Scientist: A tryptophan sits on one helix of this site, beside a pair of phenylalanines on another. The target is creatinine amidohydrolase from Bacteroidota, and the binder is a nanobody.

The target sequence: MKTYLLLFAALLLSAYSFAQQIPARWDELVASDFPAALAKSSKTCILPIGILEKHGPHSPLGTDLIHVREWAAHAVKSEYAVVFPDYFYGQINEARHQPGTFALPSKVIWDLLEATCDEIARNGFDKIVILNGHGGNPEFIQFFMQSLLNKRHSYAVYFYNPHGADKEYTDQYRKMHKSAIEGDQMPAKVKPRRCFTIAQI

The starting nanobody: QVQLQESGGGLVQAGGSLRLSCAASGSISSNNFTTWYRQAPGKQREWVATMFSDGFAKYASSVEGRFTLSRDNAKNTVYLQMNSLKPEDTAVYYCNLFQRGQFYWGQGTQVTVSS

Predicted complex (target, then binder):
């Protein structure tokens, strides 16, 4: 009798655990939950892109990555999507001379981003939202998305640049990047579906 | 201010070659992107190739293996070597420079590939 009670309690605990909220971060998912996470996200993956760069003497080198992680976490509270783990492989060649800056060659960044998007899609996602955390990325990502228009893919890529989304964020960005303002770029506006409509074109 | 001057267009028979030049003058950033676009009669402007600031080059699938970008930093000039030209390559070719959040355009150079 006690053995059956323990087995019954274990079955109830298993059913109760099954009802728990599925984490949004890809690296926090258990494999058995991945099909459910994919369905709940409507096949949407957020790819937050940061950088390692000097932002001033008192700011972490990973400030852009920290911000974009926070933005992604906030976004998925409103509408569930799977969030790709830390990605700091952005364009920063102009600041290679500064201590702690992590600058990869453009070919490596390009090939890694393309391979990352293809592998996200192979896992069943058909929508990839690039959430930009780094002011040097928009130009690179715009040309990357232009390249996608020349090839057929099983997925769509969307670009969201919070730096250009509103004045308050732009002012916070400028305050945070005070020591680099003279070399910094103004935030770009986010365009639906495709970044490169100005090149039409 | 940046100004772009394209040159090297012309008439060539299919299978031939041309080299286009995009010479930039003015305040050129070491972090820039030079792109070639083309527009054929009755068609939308299409991306051809982009030269990145560190010398990496990316090509449209329609021209990959036939067209090659190169750069002469001393002259602030990007070259588009076009080999194995096809009648479908007939277009006005435009040079574009992107730096510091701004686009600069040349006036274009005509390329005509006859059968």
């Amino acid at each position: 009798m006690k053995t059956y009670l323990l087995l019954f309690a274990a079955l109830l605990l298993s059913a109760y655990s099954f009802a728990q909220q599925i984490p949004a971060r890809w690296d926090e998912l258990v494999a058995s939950d991945f099909p459910a996470a994919l369905a709940k996200s409507s096949k949407t993956c957020i790819l937050p892109i940061g950088i390692l760069e000097k932002h001033g003497p008192h700011s972490p080198l990973g400030t852009d990555l920290i911000h974009v992680r926070e933005w992604a976490a906030h976004a998925v509270k409103s509408e569930y999507a799977v969030v790709f783990p830390d990605y700091f492989y952005g364009q920063i060649n102009e600041a290679r001379h500064q201590p702690g800056t992590f600058a990869l060659p453009s070919k490596v960044i390009w090939d890694l981003l393309e391979a990352t998007c293809d592998e996200i899609a192979r896992n069943g996602f058909d929508k990839i939202v690039i959430l930009n955390g780094h002011g040097g990325n928009p130009e690179f990502i715009q040309f990357f998305m232009q390249s996608l228009l020349n090839k057929r893919h099983s997925y769509a890529v969307y670009f969201y640049n919070p730096h250009g989304a509103d004045k308050e964020y732009t002012d916070q960005y400028r305050k945070m990047h005070k020591s680099a303002i003279e070399g910094d770029q103004m935030p770009a506006k986010v365009k639906p579906r495709r970044c490169f409509t100005i090149a039409q074109i | 201010q940046v100004q772009l001057q394209e040159s090297g267009g012309g008439l060539v028979q299919a299978g031939g070659s041309l080299r286009l030049s995009c010479a930039a003058s003015g305040s050129i950033s070491s972090n820039n992107f030079t792109t070639w676009y083309r527009q054929a009669p009755g068609k939308q402007r299409e991306w051809v190739a982009t030269m990145f600031s560190d010398g990496f080059a990316k090509y449209a699938s329609s021209v990959e293996g036939r067209f090659t970008l190169s750069r002469d930093n001393a002259k602030n000039t990007v070259y588009l070597q076009m080999n194995s030209l096809k009648p479908e390559d007939t277009a006005v070719y435009y040079c574009n420079l992107f730096q510091r959040g701004q686009f600069y355009w040349g006036q274009g150079t005509q390329v005509t590939v006859s059968s």

How do they meet?

Colleague: The target's Trp110, Phe140 and Phe143 form an aromatic patch with a polar rim. The binder covers it with Phe33 from CDR1 and Thr50, Phe52, Phe56 and Lys58 from CDR2, numbering sequentially rather than by an antibody scheme. All structures and binding changes here come from computation, with no laboratory measurement. Each variant is compared with the baseline, the best design so far.

Scientist: Does Q102E, in CDR3, undermine what the baseline does well?

Colleague: No, it is predicted to keep pace. Neither glutamine nor glutamate holds a steady contact there. Elsewhere, the binder's Asp54 gains a hydrogen bond to the target's Asn93, while its Asn31 loses one to Glu94. The baseline stays.

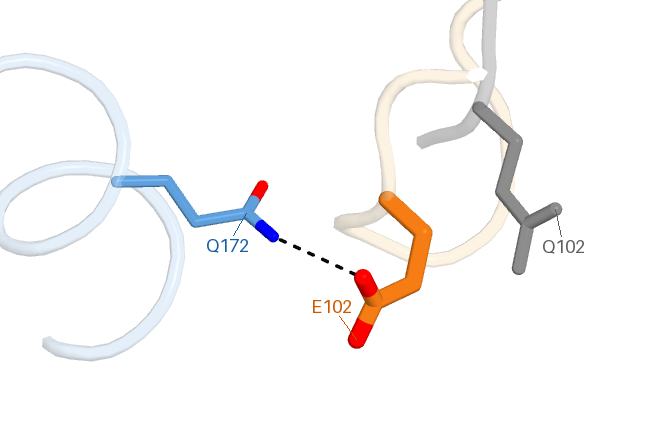
Q102E near the target's Gln172, with the old side chain gray, the new one orange and target residues blue. Each close-up shows one of several predicted models, with close polar atoms joined by dashes; some don't hold up in repeat predictions, and the text doesn't count them.

Scientist: Would F33W+T50F+D54H leave the binder binding any differently?

Colleague: Yes, more weakly in the prediction, with no reliable placement on the target. The binder's Phe33 and Thr50 both lie against the target's Phe143, so enlarging them may crowd it. Histidine also replaces the aspartate that hydrogen-bonds to the target's Ser106. The causes can't be separated.

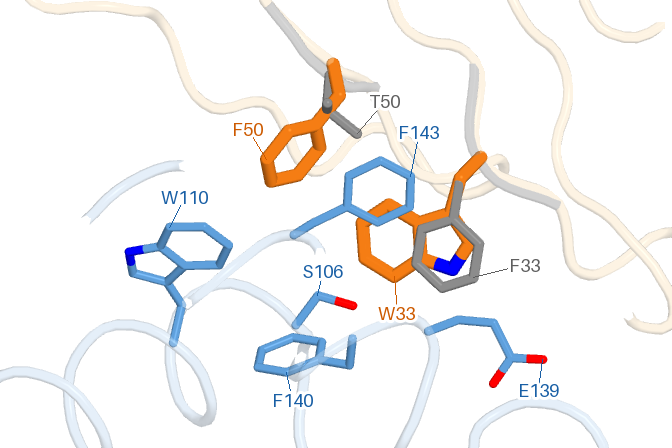
F33W and T50F laid onto the earlier pose, with the target's Trp110, Glu139, Phe140 and Phe143.

Scientist: Is F52L+D54S+K58G, all in CDR2, deleterious to binding?

Colleague: Yes, severely so by the prediction, and the pose becomes uncertain. In the baseline, the binder's Phe52 and Lys58 both touch the target's Trp110, while Asp54 holds Ser106. Shrinking them together may remove too much of the loop's grip.

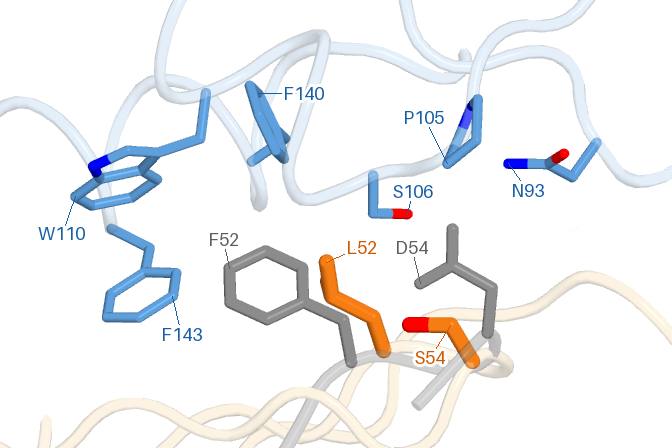
F52L and D54S beside the target's Asn93, Ser106, Trp110 and Phe140.

Scientist: Suppose I introduce F33W+T50I+F56L. What happens to binding?

Colleague: Predicted binding drops sharply, again without a dependable pose. Bulk is added beside the target's Phe143, and the binder loses the ring that covers the target's Ser106, Lys107 and Trp110. Either could be responsible.

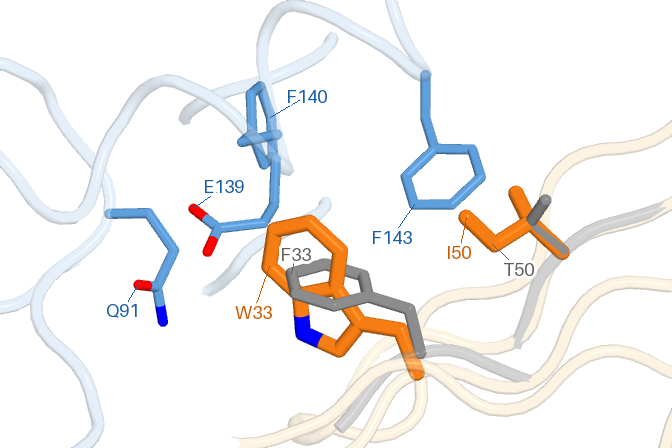
F33W and T50I laid onto the earlier pose, near the target's Glu139, Phe140 and Phe143.

Scientist: Does F52N+F56W+F98W undercut the baseline?

Colleague: No, it holds level in the prediction, in a shifted pose. The binder's Asn52 touches Phe143 instead of the target's Ser106, Trp110 and Phe140. Its Trp56 keeps the old ring's partners and adds Phe143, and Trp98, in CDR3, gains a hydrogen bond to the target's Gln142. Meanwhile the binder's Asn31 lets go of Glu94. Gains and losses may cancel, and nothing is carried forward.

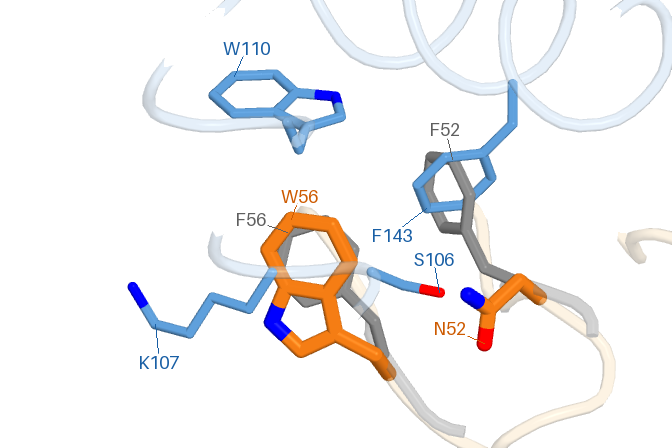
F56W and F52N, with the old binder laid onto the new pose, by the target's Ser106, Lys107, Trp110 and Phe143.

Scientist: Would F103R, in CDR3, make any difference to binding?

Colleague: Yes, it is predicted to bind more strongly. The phenylalanine has no lasting contact, whereas arginine hydrogen-bonds to the target's Gln142. A long side chain tipped with hydrogen-bond donors seems to suit this polar rim. This becomes the baseline.

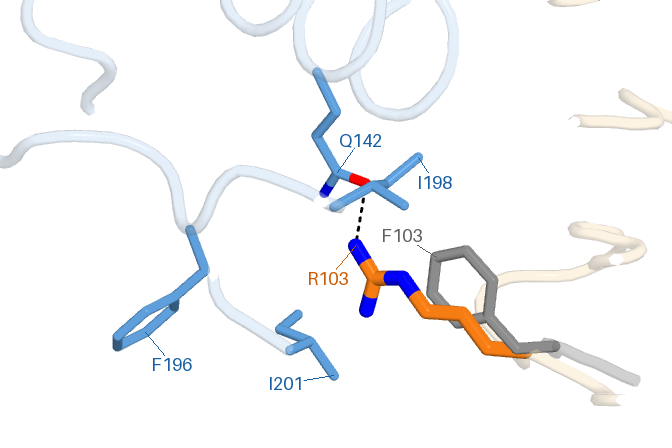
F103R with the target's Gln142, Phe196, Ile198 and Ile201.

Scientist: Is F56V harmful to binding?

Colleague: Yes, the predicted loss is large, and no convincing pose remains. The binder's Phe56 lies across the target's Ser106, Lys107 and Trp110. Valine is also hydrophobic, but probably too short to span that surface. As a lone change, it points to a need for this broad side chain.

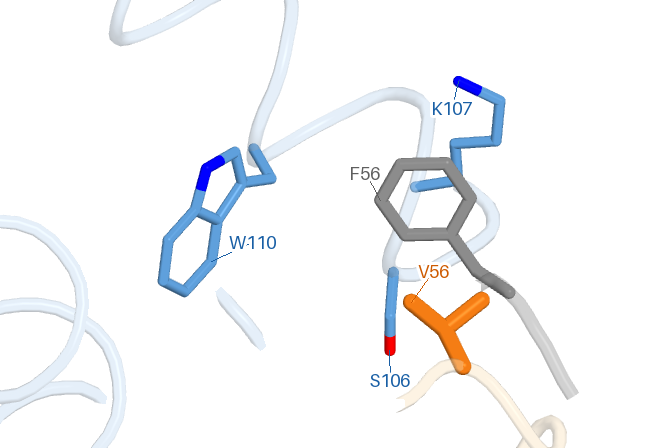
F56V facing the target's Ser106, Lys107 and Trp110.

Scientist: Say I put G101R into CDR3. What does binding do?

Colleague: It is expected to stay put. The glycine only grazes the target's Glu139, and arginine finds no stable partner. Placing a positive charge near an acid doesn't guarantee a salt bridge. The baseline stands.

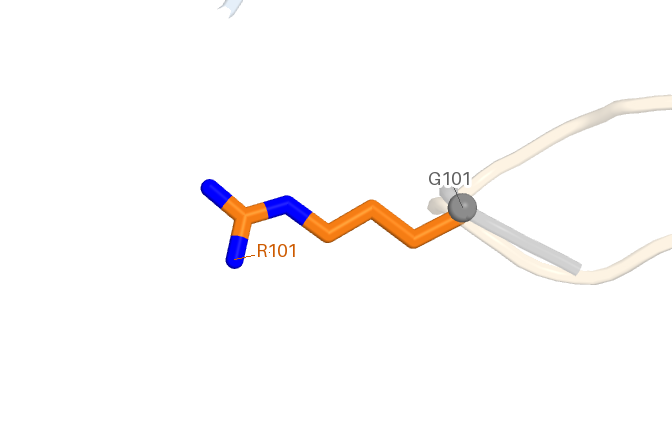
G101R, with the old binder laid onto the new pose and no target residue close enough to draw.

Scientist: Does R100S, next door, undermine the interface?

Colleague: No, predicted binding keeps pace, although the pose moves. Neither arginine nor serine engages the target consistently, so this side chain appears dispensable. The baseline keeps Arg100.

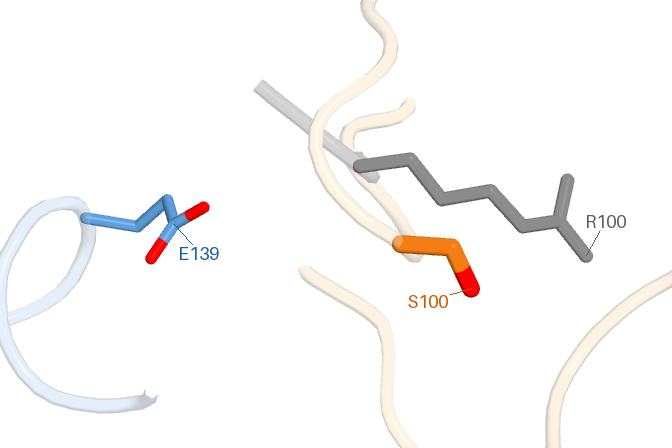
R100S near the target's Glu139.

Scientist: Would the binder hold the target any differently with F52M?

Colleague: Yes, far more strongly, the prediction says. The binder's Phe52 rests on the target's Ser106, Trp110 and Phe140, and methionine trades Trp110 for Phe143. The pose shifts, bringing the binder's Phe56 onto Phe143 and its Lys58 onto Phe143 and Ser147, while framework Trp47 leaves the target's Asn150. I infer that the rigid ring keeps CDR2 from settling as well as it can. This is the new baseline.

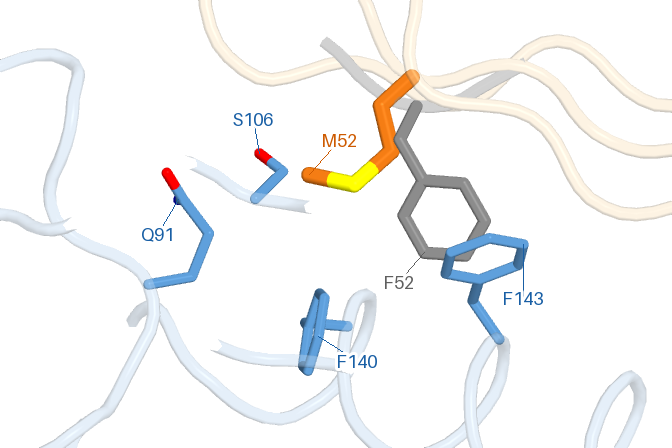
F52M, with the old binder laid onto the new pose, among the target's Gln91, Ser106, Phe140 and Phe143.

Scientist: Is D54I+Y59V+F98L deleterious?

Colleague: Yes, heavily, as modelled. The binder's Ile54 touches the target's Asn93 but cannot make aspartate's side-chain hydrogen bond to Ser106. In the shifted pose, Val59 lacks the backbone bond that the binder's Tyr59 makes to Asn150, and Leu98 keeps the target's Glu139 but loses Gln142. Lost polar anchors at both ends of the CDR2 contact are a plausible cause, though no change is isolated.

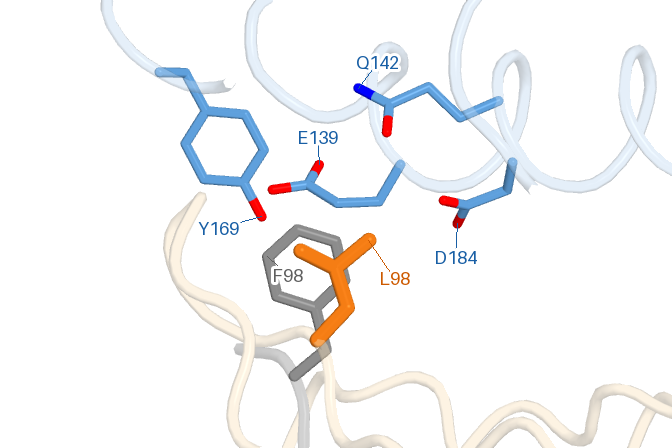
F98L beside the target's Glu139, Gln142 and Tyr169.

Scientist: If I make K58L, what happens to binding?

Colleague: It decreases in the prediction. Like the lysine, leucine contacts the target's Trp110 and Phe143, but it misses Ser147. The pose shifts and the binder's Phe33 comes off Phe140, despite new hydrogen bonds from its Asn31. Lysine's long chain may cover the rings while reaching a polar edge that leucine can't. Lys58 stays.

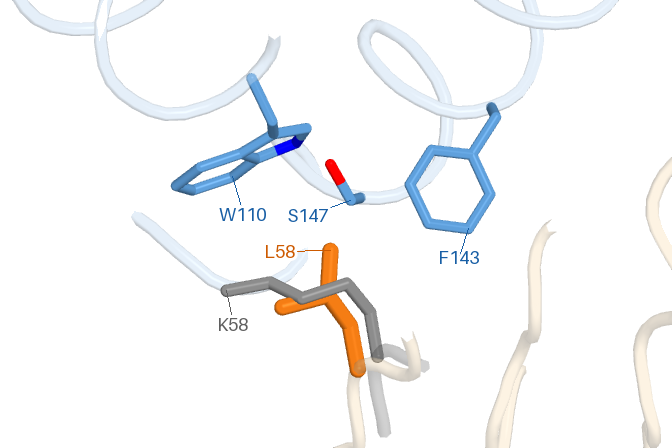
K58L against the target's Trp110, Phe143 and Ser147.

Scientist: Does Q102E undermine the present baseline, with its Met52 and Arg103?

Colleague: No, it is again predicted to keep pace. Neither side chain settles against the target, so the charge here seems to matter little, and the baseline is unchanged.

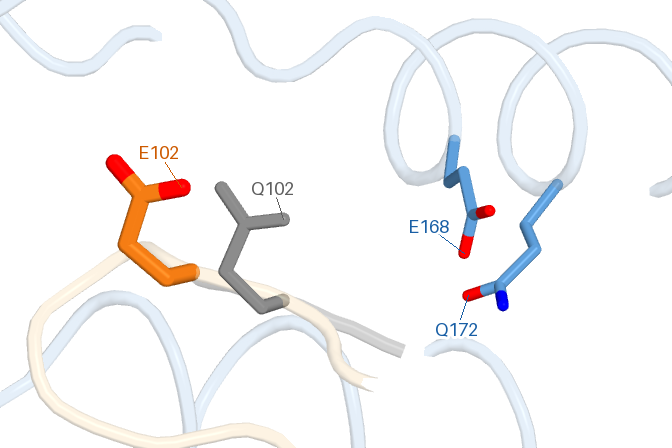
Q102E near the target's Glu168 and Gln172.

Scientist: Would F33W+T50V+F56Y alter binding?

Colleague: Yes, it is computed to be much weaker. The binder's Trp33 and Val50 keep their predecessors' partners, but the pose shifts: its Tyr56 misses the target's Phe143, and Met52 leaves Phe140 and Phe143 for Trp110. Even conservative changes may unseat a close fit, though I can't say which one does so here.

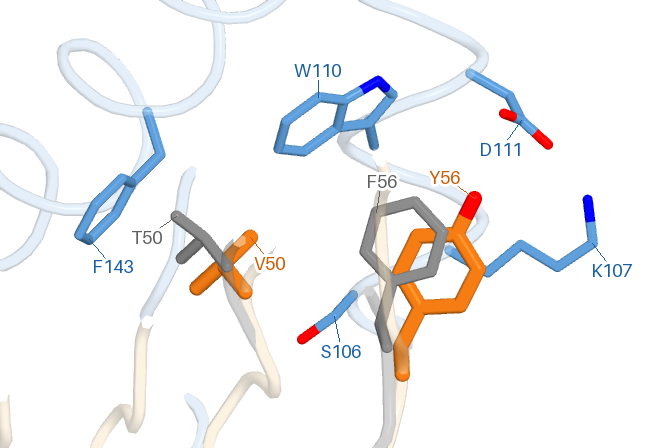
F56Y and T50V with the target's Ser106, Lys107, Trp110 and Phe143.

Scientist: Is S30L, in CDR1, detrimental?

Colleague: No, it is neutral in the prediction. Serine just brushes the target's Glu94, while leucine rests against it, and the binder's Asn31 gains a hydrogen bond to the backbone of Gly136. A greasy side chain on a charged loop residue probably earns little, and the baseline keeps serine.

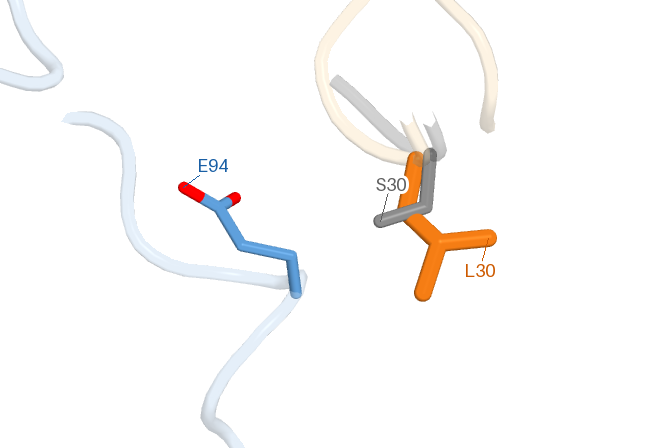
S30L beside the target's Glu94.

Scientist: Suppose I bring F98Y+Q99K+R103F into CDR3. Where does binding go?

Colleague: Predicted binding goes down. The binder's Tyr98 still meets the target's Glu139 and Gln142, and Lys99, like the glutamine, hardly reaches Glu139. Phe103 gives up the hydrogen bond to Gln142, and as the pose moves, the binder's Gly101 loses its backbone bond to Glu139. That fits the earlier gain from Arg103, although the other changes may contribute.

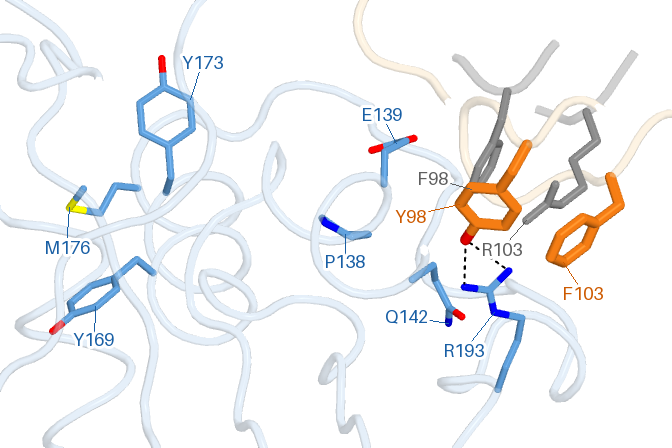
F98Y and R103F near the target's Glu139, Gln142, Tyr169 and Arg193.

Scientist: Does M52A+F98L+Q102E undermine what the baseline has?

Colleague: No, it is predicted to build on it. The binder's Ala52 gives up methionine's packing and only skims the target's Ser106. Its Leu98 keeps Glu139 and Gln142, Glu102 remains unengaged, and Asn31 gains a hydrogen bond to the target's Gly136 backbone. These contacts don't readily explain the gain, and no single change can take the credit. Still, position 52 apparently needs no bulk. All three carry forward.

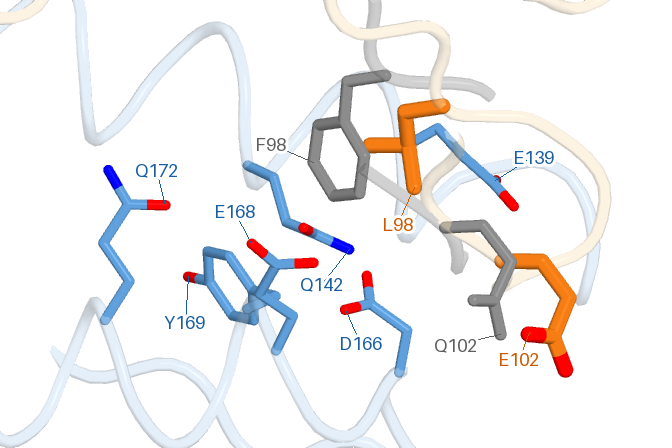
F98L and Q102E with the target's Glu139, Gln142, Glu168 and Gln172.

Scientist: Would K58S change how it binds?

Colleague: Yes, it is predicted to bind far more weakly. Serine still touches the target's Phe143 and even hydrogen-bonds to Ser147, but it loses Trp110 and the pose shifts. Taken with the leucine result, this suggests the position needs enough length to span all three. Lysine is retained.

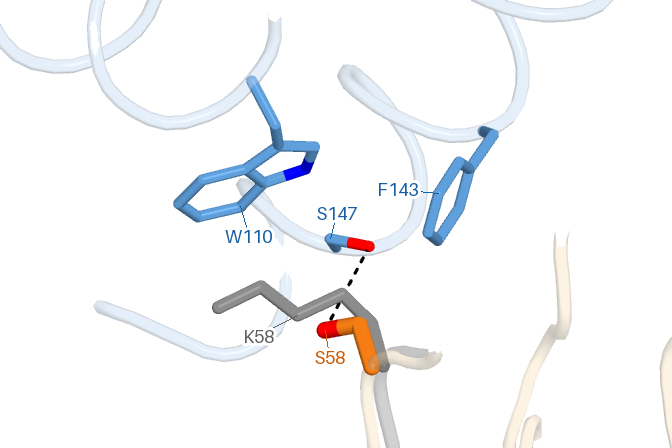
K58S by the target's Trp110, Phe143 and Ser147.

Scientist: Which design comes out best overall?

Colleague: The one carrying F52A+F98L+Q102E+F103R relative to the start. It has a confidently modelled interface and is predicted to bind far better than the starting nanobody.

Its sequence: QVQLQESGGGLVQAGGSLRLSCAASGSISSNNFTTWYRQAPGKQREWVATMASDGFAKYASSVEGRFTLSRDNAKNTVYLQMNSLKPEDTAVYYCNLLQRGERYWGQGTQVTVSS

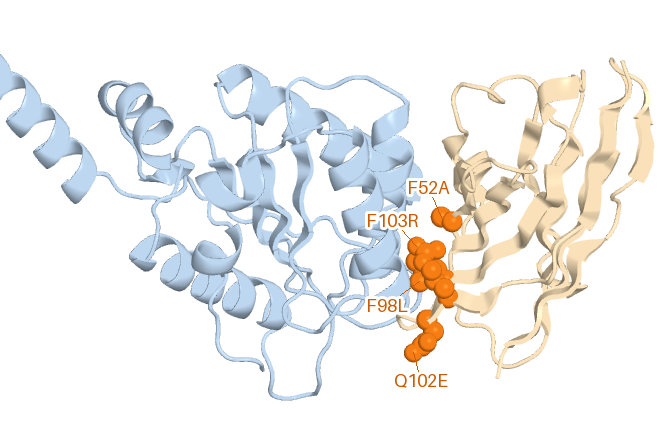
The final complex, with the target pale blue, the binder pale orange and side chains that differ from the start as orange spheres.

Scientist: So what does this target want from a binder?

Colleague: The predictions favor close coverage of its Trp110 and Phe143. That means a broad ring at binder position 56 and a long side chain like lysine at 58, with Phe33 and Thr50 also on Phe143. At 52, they prefer flexible methionine to phenylalanine, and accept alanine in the final combination.

Around the rim, they favor hydrogen bonds: the binder's Arg103 to the target's Gln142, Asp54 to Ser106, and Asn31 to Gln91 and Gly136. Arg103 also lies against the target's Glu168, while the CDR3 backbone holds Glu139 and Leu98 covers Glu139 and Gln142. Changes at binder positions 30, 100, 101 and 102 make little difference alone.

The clearest things to avoid are valine at 56 and shorter side chains at 58. Replacing Asp54, or changing Phe33 and Thr50 together, also accompanies weaker predicted binding each time, though that evidence comes only from combined changes.